Mutating a nanobody against a fungal protein

The target was a peptidoglycan binding-like domain-containing protein from Sordariales.

Target sequence: MHLSTLILAPLLILAAAAQPDCTRADHYKPGSTAIYMPFRGNSIECELGIDNNNNGVKALQEQINLCYGRYLDAKLSVDGDFGPKTRTAVRVVQGRVGAQVDGRYGPETRGLMNWGVYFNGNPSDVVCKTLAKWRSS

Starting nanobody, numbered sequentially rather than by an antibody scheme: QVQLQESGGGLVQAGGSLRLSCAASAAIFSTNSMGWYRQAPGKERAAAAAATAAGVTFAADSVKGRFTISRDNAKNTVYLQMNSLKPEDTAVYYCAAGAGFKRKVEYWGQGTQVTVSS

All structures and outcomes here were computed, and none was measured in a laboratory.

The first trial made S33N in the nanobody's CDR1, where the serine only grazed target P123. The mutation was predicted to be deleterious. Asparagine brushed target E62 and P123, so the larger polar group may have been accommodated without finding a useful partner. The starting design was retained.

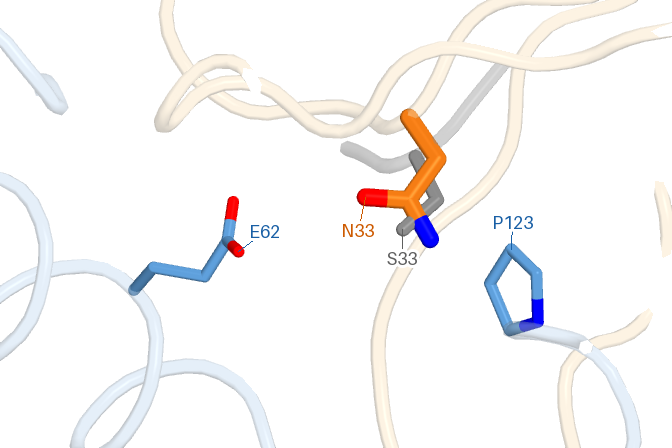
S33N beside target E62 and P123, with the old side chain in gray, the new one in orange and target residues in blue. Here and below, any dashes link polar atoms that lie close in one sampled model; the text follows the consensus of the predictions, so the two can differ.

The second trial combined A54F in CDR2 with G100V and E106Y in CDR3. A54 lay against target Y36, K58 and E62, G100 lightly touched target N65 and L66, and E106 formed a salt bridge with target K75. Predicted binding was greatly reduced, and no reliable pose emerged. Crowding or the lost charge pair could have been responsible, but the effects could not be separated.

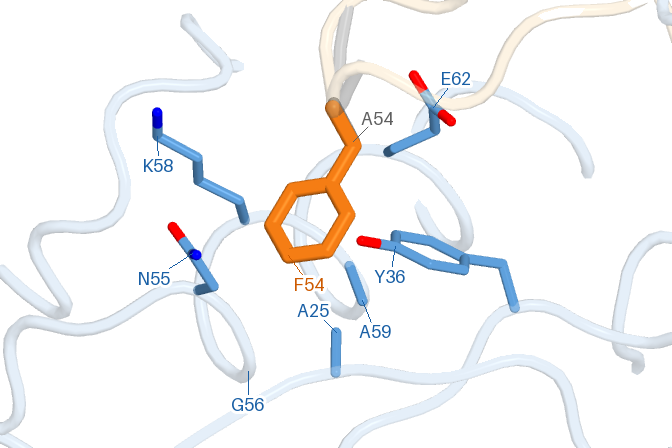
A54F laid onto the earlier pose, near target Y36, K58 and E62.

Next came T31D in CDR1 with F101W and R103Q in CDR3. T31 rested on target K75, F101 contacted target C67 and made a backbone hydrogen bond with L66, and R103 skimmed target S124 and D125. This variant was predicted to bind far more weakly and could not be placed with confidence. No single mutation could be blamed.

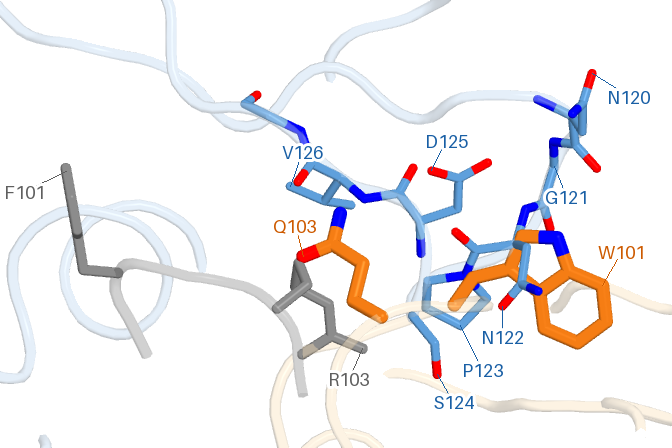
F101W and R103Q laid onto the earlier pose, beside target N120 to V127.

T52V altered a CDR2 threonine that hydrogen-bonded to target E62 and packed against E62, Y118 and P123. It was predicted to be strongly deleterious, leaving no dependable pose. Valine has nearly the shape of threonine but lacks its hydroxyl, which suggests that the bond to the glutamate was important.

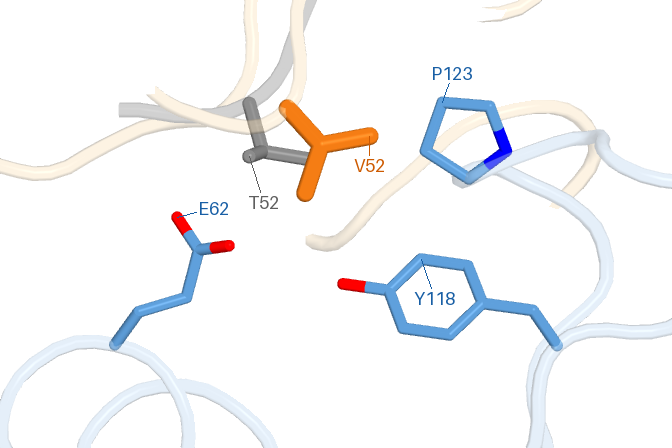
T52V laid onto the earlier pose, with target E62, Y118 and P123.

S30I replaced a CDR1 serine that lay against target S77 and shared a backbone hydrogen bond with V78. Predicted binding fell sharply, and the pose became uncertain. A bulky, branched side chain may have fitted poorly so close to this target loop.

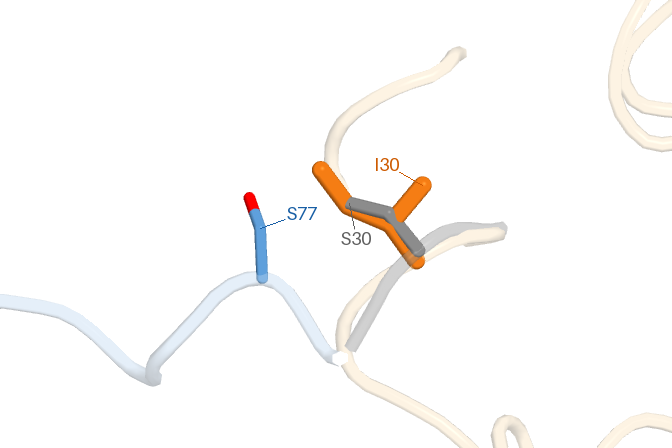
S30I laid onto the earlier pose, next to target S77.

The starting design was still the parent for F58G, which removed a CDR2 ring packed against target Y118, G121, N122 and P123. Predicted binding was improved, and this became the best design so far. Glycine hardly touched P123, but nanobody V56 now packed there and F101 reached target S124, while S30 and A50 lost their packing. The ring, despite its contacts, may have kept the nanobody from settling into a better position.

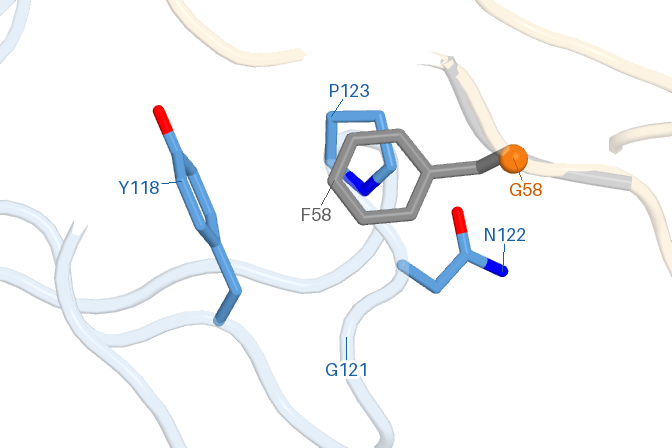
F58G with target Y118, G121, N122 and P123.

On that background, a trial introduced A50G and A53P in CDR2 and F101R in CDR3. A50 grazed target P123 and S124, A53 packed on target V78 with its backbone bonded to E62, and F101 rested on target S124. The combination was predicted to be beneficial and was carried forward. R101 formed a salt bridge with target D125, lay against F119 and V127, and made a backbone hydrogen bond with V126. The G50 backbone bonded to target N122, and framework residues Y37 and A47 reached target S124. P53 kept the V78 contact but, having no amide hydrogen, lost the bond to E62. The new charge pair and a closer approach were plausible causes, though no mutation was isolated.

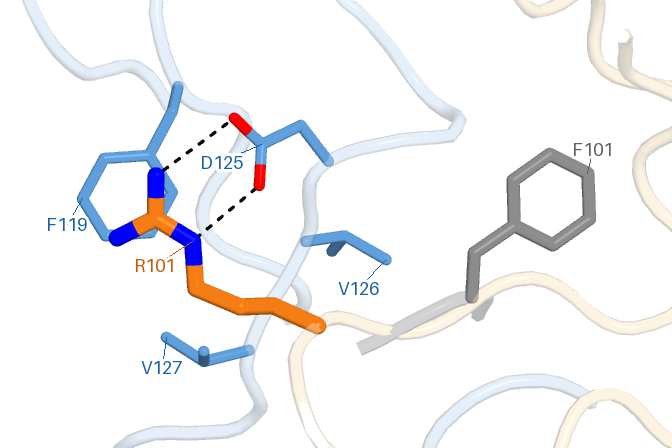
F101R with target F119, D125, V126 and V127, the old binder laid onto the new pose.

P53H, A59S and G100R were then tried together. P53 sat on target V78, A59 brushed target N120 and N122, and G100 brushed target S124 and V126. Predicted binding was much reduced, with no convincing pose. Arginine may have lacked room where glycine had been, although the other mutations could also have contributed.

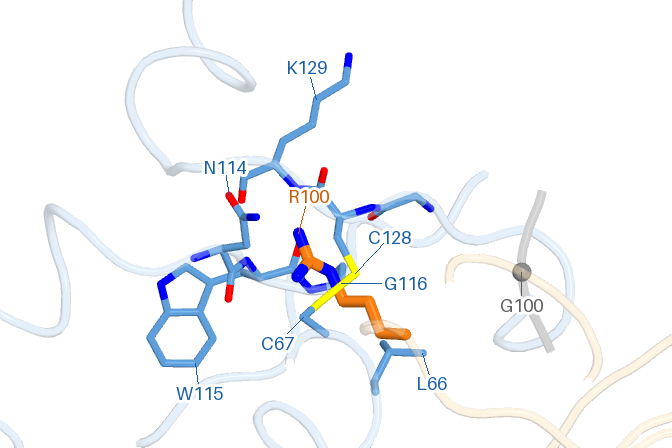
G100R laid onto the earlier pose, near target L66, C67, W115 and V127.

The following trial made three conservative mutations, S33T, K102R and E106D. Neither S33 nor K102 had a persistent target contact, whereas E106 paired with target K75. The variant was predicted to bind more tightly and became the best design so far. T33 lightly touched target P123 and S124, R102 made no lasting contact, and the shorter D106 preserved the salt bridge. These small differences did not clearly explain the gain.

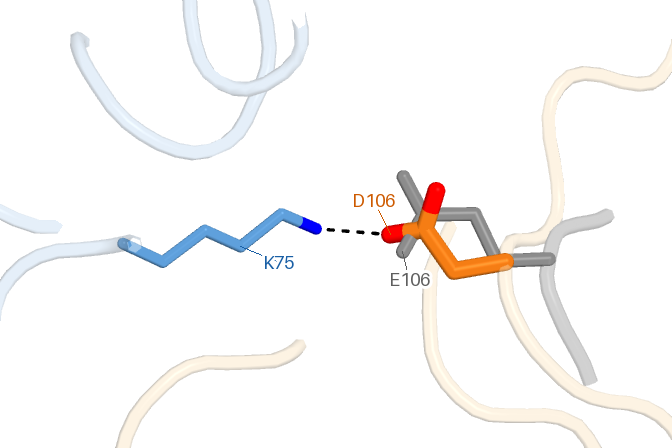
E106D with target K75.

Another trial combined T33V, A59Y and R101K. T33 and A59 only skimmed the target's N120 to S124 loop, while R101 held target D125 and contacted F119, V126 and V127. Together the mutations were predicted to be deleterious. V33 packed on P123 and Y59 remained peripheral, but K101 merely grazed S124 and D125, and framework D61 and K64 lost hold of target N120. Lysine kept the charge yet apparently could not replace the longer reach and flat guanidinium group of arginine, though it was not tested alone.

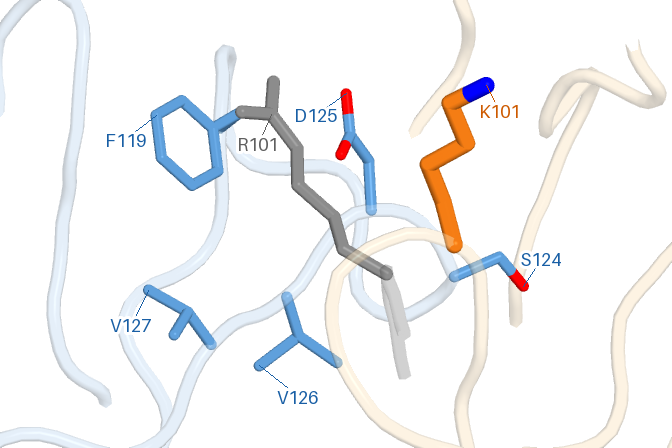
R101K with target F119 and S124 to V127.

S30A was tested in the best design so far, where the serine now only brushed target L76, S77 and V78. Predicted binding was essentially unchanged, and serine was kept. Alanine made the same light contacts. Taken with the earlier isoleucine result, this suggested that small size mattered more than the hydroxyl.

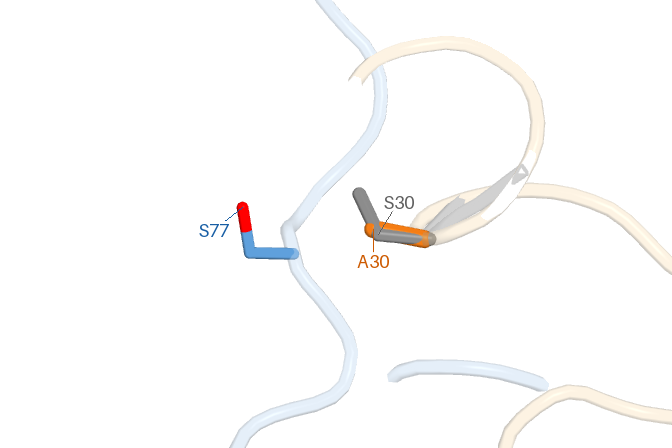
S30A beside target S77.

V56F changed a CDR2 valine nestled among target H27, Y36, Y118 and P123. The nanobody was predicted to bind more weakly. Phenylalanine retained only H27, and nanobody A54 lost its packing on target E62 as P53 gained it. The ring was probably too large for the hollow that valine filled.

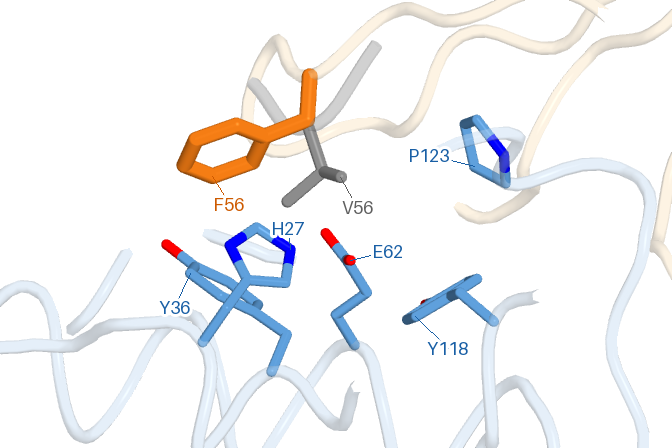
V56F with target H27, Y36, E62, Y118 and P123.

A further trial joined V56T to two reversions, G50A and G58F. V56 occupied that same hollow, G50 bonded through its backbone to target N122, and G58 grazed target G121 to P123. Predicted binding was reduced. T56 hydrogen-bonded to H27 but left Y36 and Y118, while A50 and F58 both packed on P123. The G50 bond disappeared, as did the bonds from nanobody Y37 to target S124 and from T31 to target N65. The restored side chains may have propped the surfaces apart, although the more polar T56 could have shared the blame.

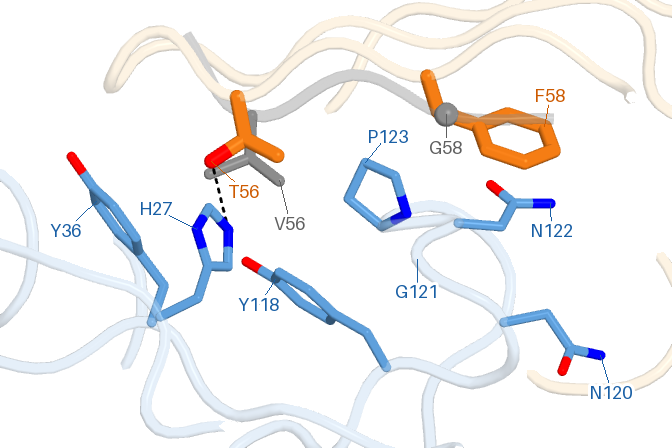
V56T and G58F with target H27, Y36, Y118 and N120 to P123.

P53S, G100F and R101F made up the next trial. P53 contacted target V78, G100 lay lightly on target S124 and V126, and R101 supplied the salt bridge to target D125. The set was predicted to be highly deleterious and gave no trustworthy pose. Losing the charge pair and enlarging position 100 were both plausible causes.

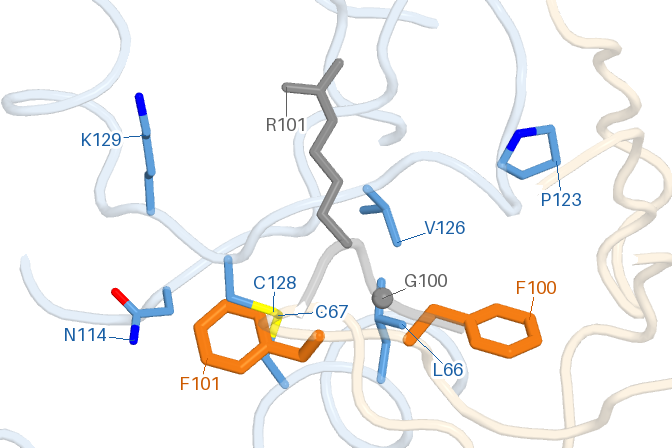
R101F and G100F laid onto the earlier pose, near target L66, C67, P123 and V126.

G50S added a side chain to the glycine whose backbone bonded to target N122. Predicted binding was greatly reduced. Serine hydrogen-bonded to target N122 and S124, but nanobody Y37 lost S124 and T31 lost its bond to target N65. The same losses had accompanied G50A, suggesting that even a small side chain here disturbed the wider fit.

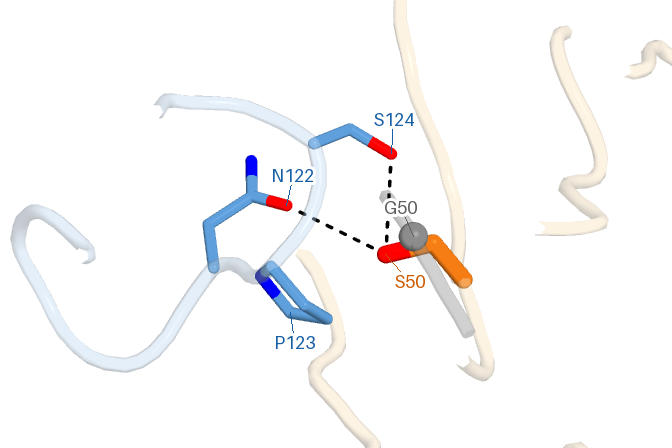
G50S with target N122, P123 and S124.

The best design overall therefore came from the ninth trial and carried S33T, A50G, A53P, F58G, F101R, K102R and E106D. It had a confidently modelled interface and was predicted to bind far more tightly than the starting nanobody.

Final sequence: QVQLQESGGGLVQAGGSLRLSCAASAAIFSTNTMGWYRQAPGKERAAAAGATPAGVTGAADSVKGRFTISRDNAKNTVYLQMNSLKPEDTAVYYCAAGAGRRRKVDYWGQGTQVTVSS

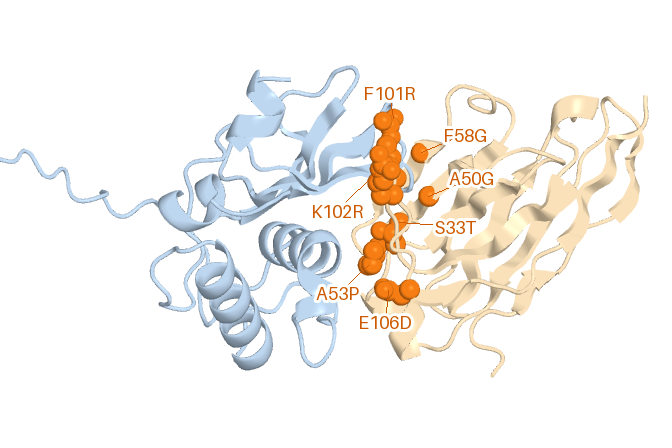
The final complex, with the target in pale blue, the nanobody in pale orange and side chains that differ from the start as orange spheres.

For this target, the predictions favored a binder that lay close against the loop from N120 to S124. Glycines at nanobody positions 50 and 58 appeared to allow this, with framework Y37, A47, A49, D61 and K64 joining the interface. The target's helical E62 was best met by the hydroxyl of nanobody T52 and the backbone of A54, and the hollow formed by target H27, Y36, Y118 and P123 by a compact hydrophobic residue such as V56. The favored design also paired charges, with arginine at 101 facing target D125 and an acidic residue at 106 facing target K75.

The predictions disfavored a side chain at nanobody position 50, loss of the hydroxyl at 52, asparagine at 33, and bulk at 30, 56 or 58. Every variant that enlarged G100 or replaced R101 also fared worse, though always alongside other mutations. Additional local contacts were generally not favored when they came at the expense of the surrounding fit.